# Binding the strands of a Streptomyces beta-propeller

A tryptophan, with its broad indole ring, is the most distinctive residue of this site, which also presents histidines, glutamates and hydrophobic side chains across several strands and loops. The target is a PQQ-binding-like beta-propeller repeat protein from an unclassified Streptomyces, possibly a single domain of it. All structures and binding effects described here are computed, and none has been measured.

Target: MRLSDGKEVWSISMQGLLNKNRWSPATVSGALVYAIDGNVLHCRRMSDGAKVWTHELKFRTSSEVGPLVHGRFVYARALEDPALGVAAVRKDTGERAWFHPQEWPIHSMSAEGDRLFLLTHEELTVLSVPA

Starting 94-residue minibinder: MEHVSYIARVKDPDAGNNGTRDMPVTVYRLLREIRELVRATERFEADPGNRRLRRRAERLYNELNRARPQYTEEAGIALNLALEFALRVFRRFQ

Computed backbone of the complex, before any changes:
């Protein structure tokens, strides 16, 4: 079956966007797409939008910035009580792998190799993270 | 059991190598400028109708963005983080 006819591939993400201010930007990695709706991190199949897994973060995060996908993990920022820091969730299973606390809200983060870079208003932190 | 450890943490750019590995002096100067941009951006974010705060954040952003090609590796990554934060705030209040 050809999917190049311009028809809607799947509508779940569009309905989520219609609930305005709940979905983060999506991050594509291979055949999967990752996005946050409220405090739930979703992994869905790019081709049809089918749920692969979800993970409840148990903290608030930003709707302006999508999850960071790097290596075997998906990273989400915890930006207010009860915790500040970064959570790592296993990319393929949606299981929480670890949480690294921070004293201040993380404004930006990025990853390269086995390193995770975190910027707050007070400091730049570089972590060695599992591949 | 924990697989995460610190490689570097820079809290006070004027403190030299405190909490960091051997980084060049130019990286510490850059980290000071990054801190200035981040703080100016936060002040603008907190008072977005204030044109003086917006202009200061934009000036610092433009200066550092123009300098971006001078920096590689970890210094470039640190600068990109600050520029990304500032740009996100500017777009929020366009």
């Amino acid at each position: 079956m050809r999917l190049s006819d311009g028809k809607e591939v799947w509508s779940i993400s569009m309905q989520g966007l219609l609930n305005k201010n709940r979905w983060s930007p999506a991050t594509v990695s291979g055949a999967l797409v990752y996005a946050i709706d409220g405090n739930v991190l979703h992994c869905r199949r790019m081709s049809d939008g089918a749920k692969v897994w979800t993970h409840e973060l148990k903290f608030r995060t930003s709707s302006e910035v999508g999850p960071l996908v790097h290596g075997r993990f998906v990273y989400a920022r915890a930006l207010e009580d009860p915790a500040l820091g970064v959570a790592a969730v296993r990319k393929d299973t949606g299981e929480r792998a670890w949480f690294h606390p921070q004293e201040w809200p993380i404004h930006s983060m990025s990853a390269e190799g086995d390193r995770l870079f975190l910027l707050t208003h007070e400091e730049l932190t570089v972590l060695s993270v599992p591949a | 059991m924990e697989h995460v450890s610190y490689i570097a943490r820079v809290k006070d750019p004027d403190a030299g190598n405190n909490g960091t590995r051997d980084m060049p002096v130019t990286v510490y100067r850059l980290l000071r400028e990054i801190r200035e941009l981040v703080r100016a951006t936060e002040r603008f974010e907190a008072d977005p109708g204030n044109r003086r705060l917006r202009r200061r954040a934009e000036r610092l952003y433009n200066e550092l963005n123009r300098a971006r090609p001078q920096y590689t590796e970890e210094a470039g990554i640190a600068l990109n983080l600050a520029l990304e934060f500032a740009l996100r705030v500017f777009r929020r209040f366009q």

The binder's first strand initially pairs with the target's Leu124 to Ser128, while its first and third helices cover the neighbouring surface. Each design adds binder mutations to the running best, beginning with this sequence.

## E2D+L81K

The binder receives E2D+L81K, and the predicted outcome is a steep decline in binding. Glu2, in a loop, only grazes the target's Trp98, but Leu81, in the third helix, rests against the target's Ser108, Met109, Ser110, Phe117 and Leu119. No reliable pose emerges, plausibly because lysine brings charge into a largely nonpolar patch.

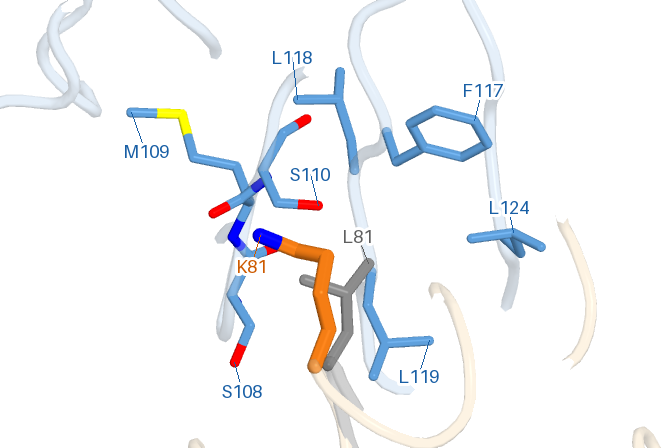
L81K overlaid on the earlier pose near target Met109, Phe117 and Leu119, with the old side chain gray, the new orange and target residues blue. Here and below, any dashes link polar atoms that lie close in one sampled model; the text goes by what most predictions agree on, which may be fewer bonds.

## E2R+R35Q+E84T

E2R+R35Q+E84T against the running best: about equivalent in predicted binding. The original residues merely brush the target, Glu2 at Trp98, Arg35 at His121 and Glu122, and Glu84 at Ser108. Their replacements make no lasting contact. The pose shifts and sheds some first-strand contacts, apparently at little cost, but the starting design stays.

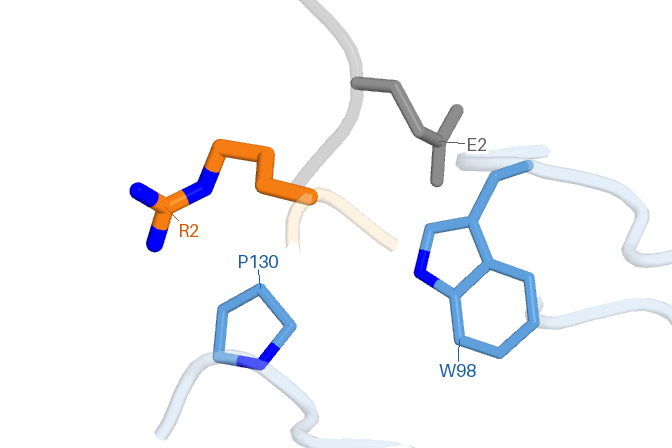
E2R with target Trp98 and Pro130.

## A8S+E84D

When you put A8S+E84D into the binder, predicted affinity holds. Serine gives up alanine's packing against the target's Val126 but keeps the backbone hydrogen bond, which may be what matters at this strand position. Asp84 remains as marginal as Glu84. Neither mutation is kept.

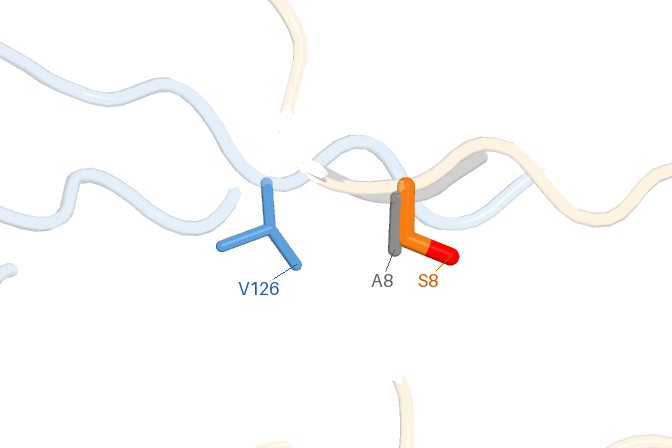
A8S with target Val126.

## Y6T+I34V+L37F

Benchmarked against the running best, Y6T+I34V+L37F ranks higher for predicted binding. Tyr6 hydrogen-bonds to the target's His100 and packs against His100, Thr125 and Leu127; threonine only skims them. In the first helix, Val34 loosens the contact with target Leu119, and position 37 has no steady target contact with either side chain.

Elsewhere, binder Glu2 reaches target Pro130 and binder Arg39 bonds to the backbone of target His121, while the third helix loses some packing. These contacts do not clearly explain the gain, and no mutation can be singled out. All three are carried forward.

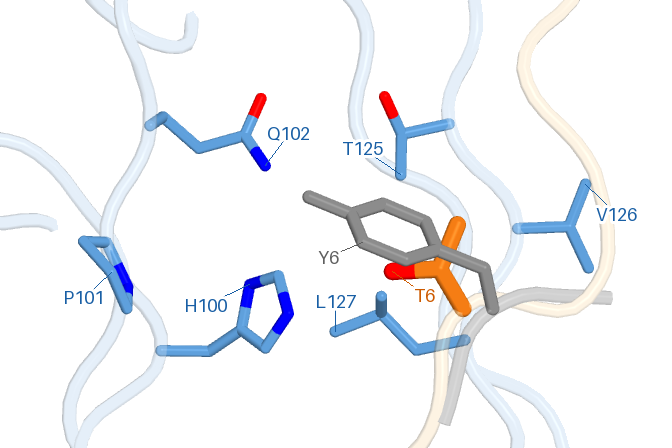
Y6T with target His100, Thr125 and Leu127.

## I7V+V34S+E84N

In the modelling, I7V+V34S+E84N appears to compromise binding severely, leaving no dependable pose. Ile7 packs against the target's Arg115 and Val126 from the paired strand, whereas positions 34 and 84 are peripheral. Valine may cover less of that surface, or a polar Ser34 may unsettle the binder's own core.

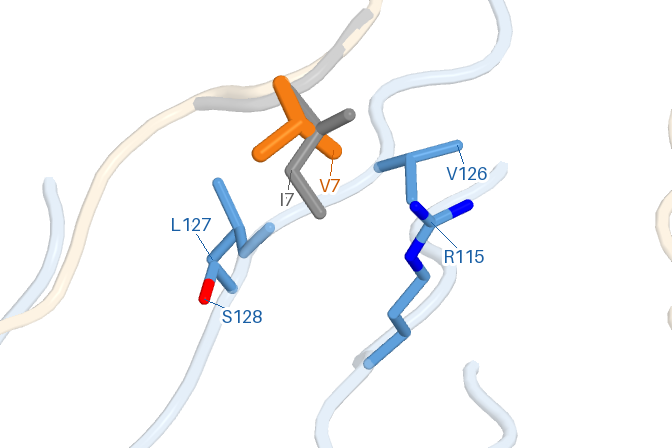
I7V with target Arg115 and Val126.

## A8V+V38A+I77Q

With A8V+V38A+I77Q, the expected outcome is a large decline, and the complex cannot be placed with confidence. All three sites pack against the target: Ala8 on Val126, Val38 on His121 and Ile77 on Phe117. Added bulk, lost bulk and new polarity arrive together, and any could be responsible.

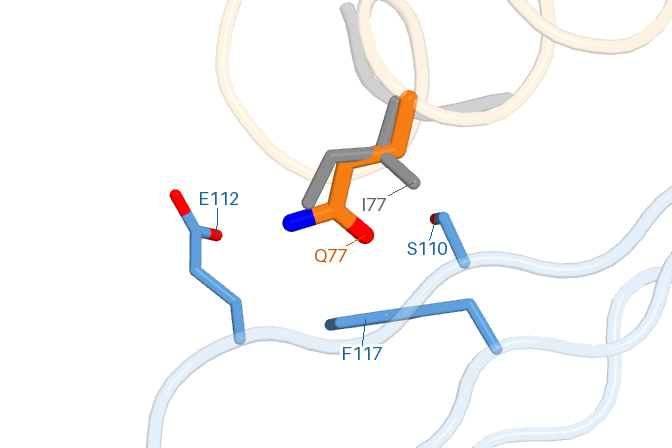
I77Q overlaid on the earlier pose near target Glu112 and Phe117.

## I77M+L81E

I77M+L81E versus the running best: far weaker in prediction, with no convincing pose. Both third-helix positions contact the target's Phe117. Methionine is at least hydrophobic, but glutamate would put a carboxylate beside the target's Met109 and Leu119, where shedding water is probably costly.

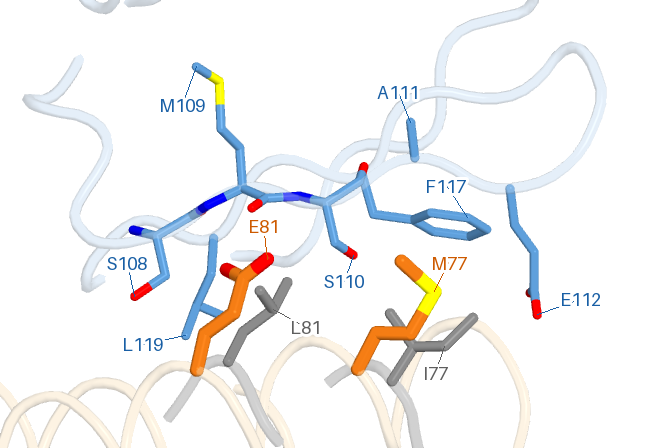
I77M+L81E overlaid on the earlier pose near target Met109, Phe117 and Leu119.

## R39K+E42K

Put R39K+E42K into the first helix and predicted affinity falls. Lys39 preserves the salt bridge with the target's Glu122 but loses arginine's hydrogen bond to the His121 backbone. Lys42 still touches the target's His107, but glutamate's hydrogen bonds to both histidines disappear. Binder Arg88 also loses its salt bridge to target Glu64. The hydrogen-bonding pattern thus seems to matter beyond simple charge pairing.

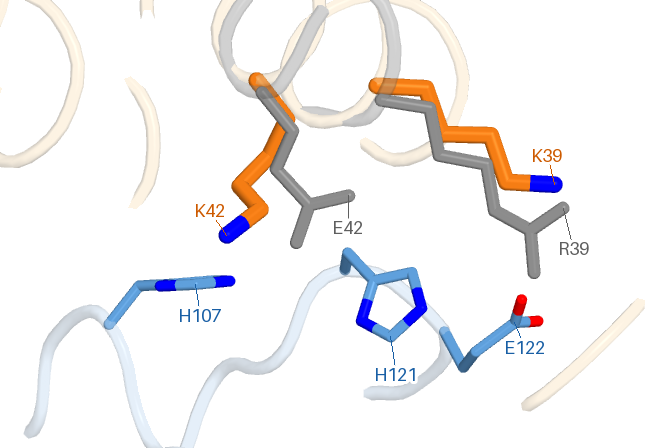
R39K+E42K with target His107, His121 and Glu122.

## V10I+E74W+F85I

Set against the running best, V10I+E74W+F85I ranks much lower for predicted binding and finds no trustworthy pose. Val10 pairs with the target's Leu124 through its backbone, which isoleucine could also do. The likelier costs are Glu74's salt bridge to target Arg115 and Phe85's ring packing on target His107.

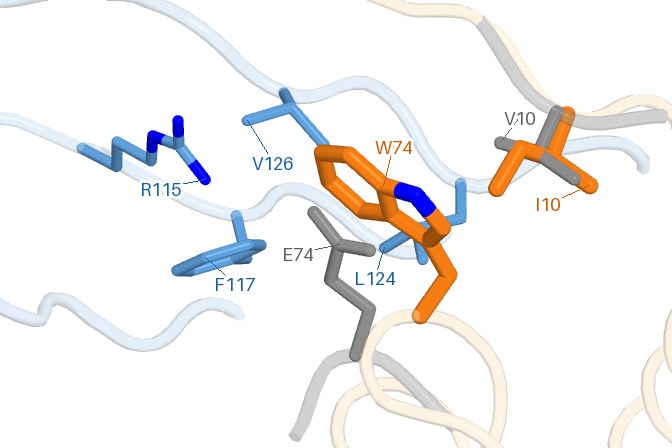
V10I+E74W with target Arg115, Phe117 and Leu124.

## I7A+E42Y+I77T

By computation, I7A+E42Y+I77T appears to undermine binding badly, and the pose is unresolved. Shortening Ile7 and Ile77 removes hydrocarbon that covers the target's Val126 and Phe117, respectively. Tyr42 meanwhile replaces the carboxylate that bonds to the target's histidines. Each is a plausible liability.

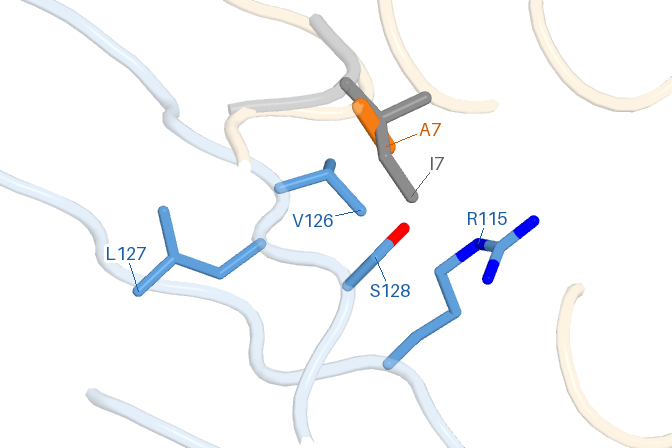
I7A with target Arg115 and Val126.

## L81T+A82Y

The third helix receives L81T+A82Y, and predicted binding declines sharply, with no reliable placement. Threonine is shorter and more polar than the leucine spanning the target's Met109, Phe117 and Leu119. Ala82 just touches Leu119, and there may be no room for a tyrosine ring.

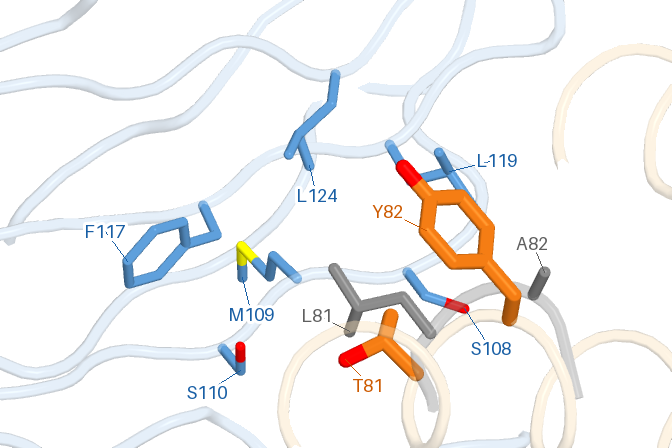
L81T+A82Y overlaid on the earlier pose near target Met109, Phe117 and Leu119.

## R39Q+L81Y

R39Q+L81Y against the running best: much weaker as modelled, without a credible pose. Neutral glutamine cannot reproduce Arg39's salt bridge to the target's Glu122. Tyrosine is larger and more rigid than Leu81, and may not fit its patch.

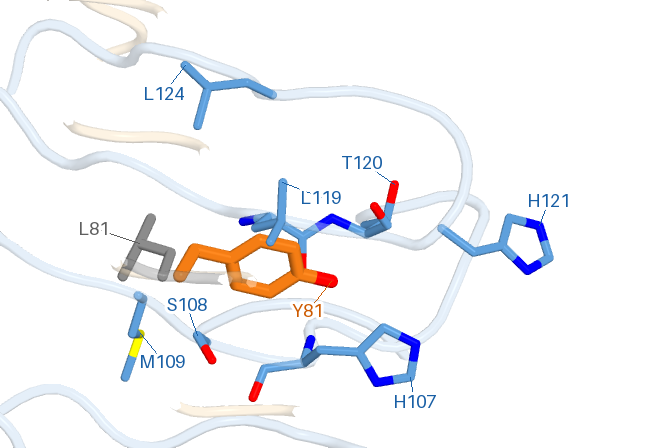
L81Y overlaid on the earlier pose near target Met109, Leu119 and His121.

## V38A+F85M+R88Y

When you introduce V38A+F85M+R88Y, expected affinity drops steeply and the pose becomes uncertain. Val38 and Phe85 pack on the target's His121 and His107, respectively. Arg88 pairs with target Glu64, touches Val65 and bonds to the His107 backbone. Tyrosine would relieve its proximity to the target's positive Arg77, but forfeits the salt bridge.

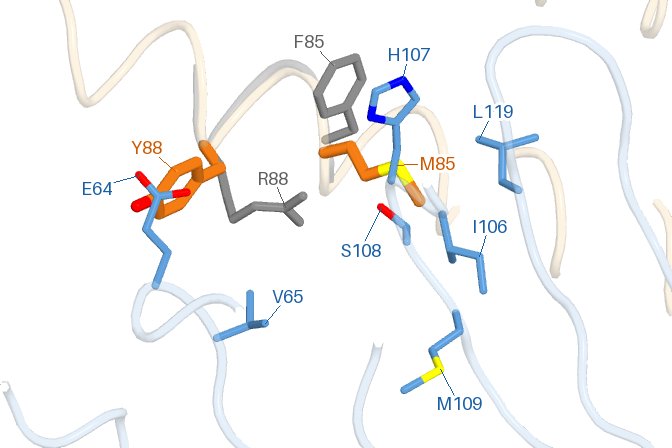
F85M+R88Y overlaid on the earlier pose near target Glu64, Val65 and His107.

## E42Y+I77Y+F85S

Compared with the running best, E42Y+I77Y+F85S ranks far lower for predicted binding, with no settled pose. The target's His107 stands to lose both Glu42's hydrogen bond and Phe85's aromatic cover. Tyr77 also brings a bulky ring to where isoleucine meets target Phe117.

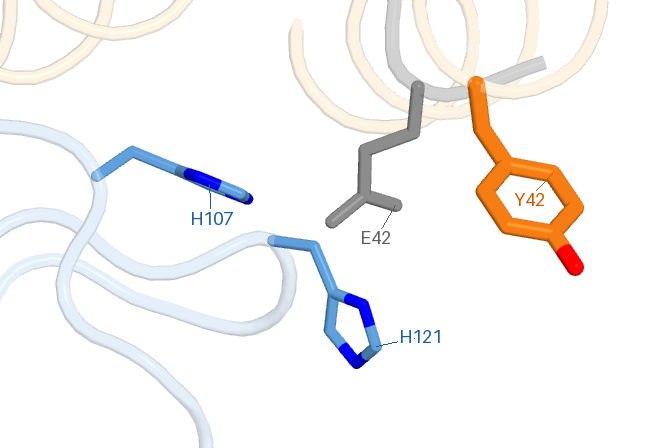
E42Y overlaid on the earlier pose near target His107 and His121.

## S5G+A82I

In the calculations, S5G+A82I appears to impair binding greatly and yields no dependable complex. Ser5 pairs with the backbone of the target's Ser128. Glycine could retain that bond, but its flexibility may fray the strand. Isoleucine, like tyrosine earlier, may crowd position 82 beside target Leu119.

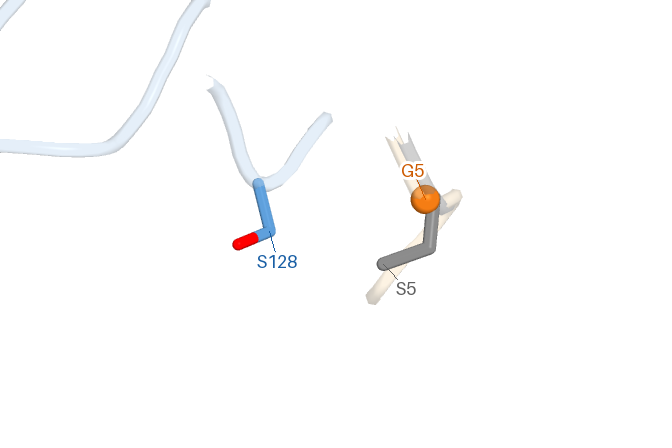
S5G with target Ser128.

## L81Y+R92D

The binder takes L81Y+R92D, and the computed outcome is a severe decline, with the pose undetermined. Tyrosine again displaces Leu81 from the target's hydrophobic patch. Asp92 removes arginine's salt bridge with target Glu64 and would probably repel it instead.

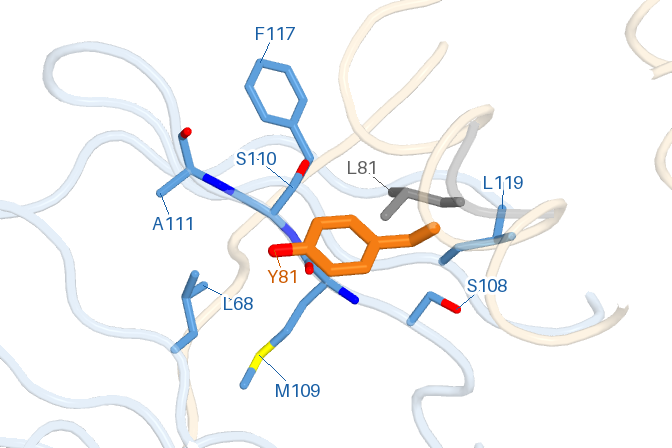
L81Y overlaid on the earlier pose near target Met109, Phe117 and Leu119.

## I77A+F85R

I77A+F85R versus the running best: far weaker in predicted binding, with no secure pose. Alanine probably falls short of the target's Phe117, while arginine replaces the ring against target His107 with a flexible, charged chain. Every substitution tried at either position accompanies a large loss, though none is tested alone.

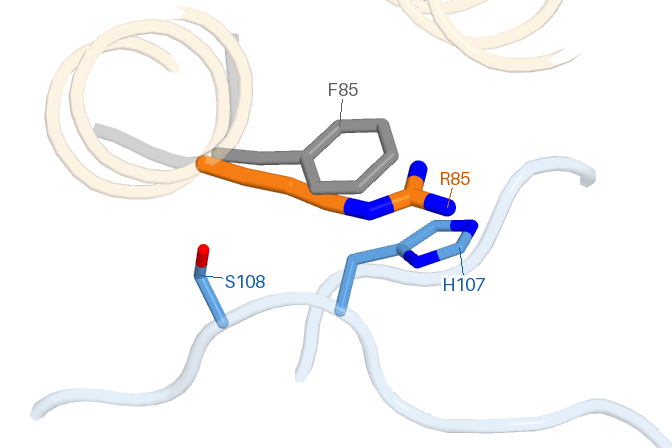
F85R overlaid on the earlier pose near target His107 and Ser108.

## V4L+E84S

When you put V4L+E84S into the binder, predicted affinity rises. Val4 packs against the target's Trp98, His100, Leu127 and Pro130, yet Leu4 has no persistent target contact. Ser84, like glutamate, only grazes target Ser108.

The pose shifts, and the binder's second strand takes over the pairing: Pro24 replaces Ser5 opposite target Ser128, and binder Val10 and Met23 pack on target Trp98. This rearrangement may account for the gain, although neither mutation is isolated. Both are carried forward.

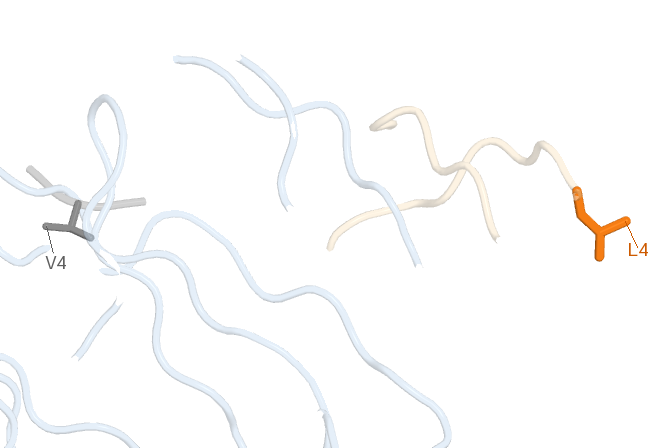
V4L with the old binder overlaid on the new pose and no target residue near enough to draw.

## D14Q+V27W

Benchmarked against the running best, D14Q+V27W ranks far lower for predicted binding. Loop position 14 makes no steady contact before or after. In the second strand, Val27 packs on the target's Glu123, whereas tryptophan meets Leu124. The pose moves, losing the packing on target Trp98 and the backbone bond to Ser128, which suggests that the large ring disturbs the pairing.

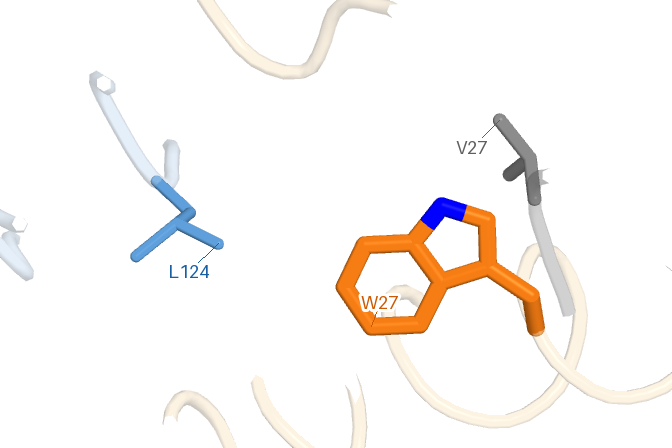
V27W near target Leu124, with the old binder overlaid on the new pose.

## The resulting binder

The best design overall carries V4L+Y6T+I34V+L37F+E84S. Its predicted binding is far better than that of the start, and its interface is modelled with confidence.

Final sequence: MEHLSTIARVKDPDAGNNGTRDMPVTVYRLLREVREFVRATERFEADPGNRRLRRRAERLYNELNRARPQYTEEAGIALNLALSFALRVFRRFQ

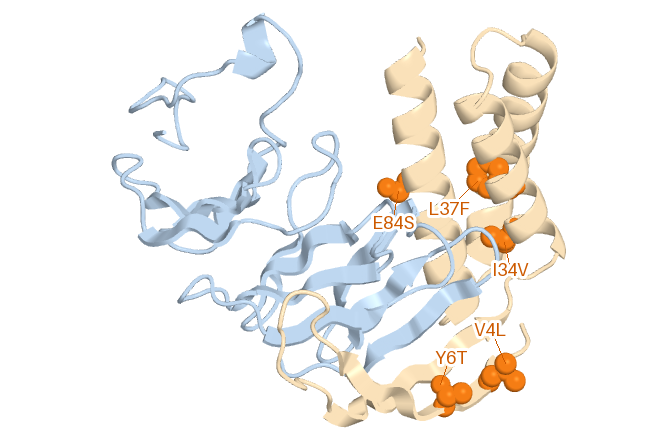
The final complex, with the target pale blue, the binder pale orange and side chains that differ from the start as orange spheres.

## What this target wants from a binder

The predictions favor a strand paired with the target's Glu122 to Ser128, here through the backbones of binder Pro24, Thr26, Tyr28 and Leu30. Hydrophobic side chains complete this edge: binder Val10 and Met23 on target Trp98, and binder Tyr28 and Leu30 on target Leu124.

On the adjoining face, they favor medium-sized aliphatic residues, with binder Leu81 against target Met109, Phe117 and Leu119, binder Ile77 against Phe117 and binder Val38 against His121. The target's His107 is suited by an aromatic ring at binder position 85 and a glutamate at 42. Arginines at 39 and 92 complement the target's Glu122 and Glu64, and another at 88 bonds to its His107 backbone.

Because mutations come in groups, these preferences are inferences. The predictions argue against charge, polarity or a large ring at position 81, reshaping 77 or 85, added bulk at 27 or 82, and charge reversal at 42 or 92. Peripheral position 84 appears to tolerate several small polar side chains.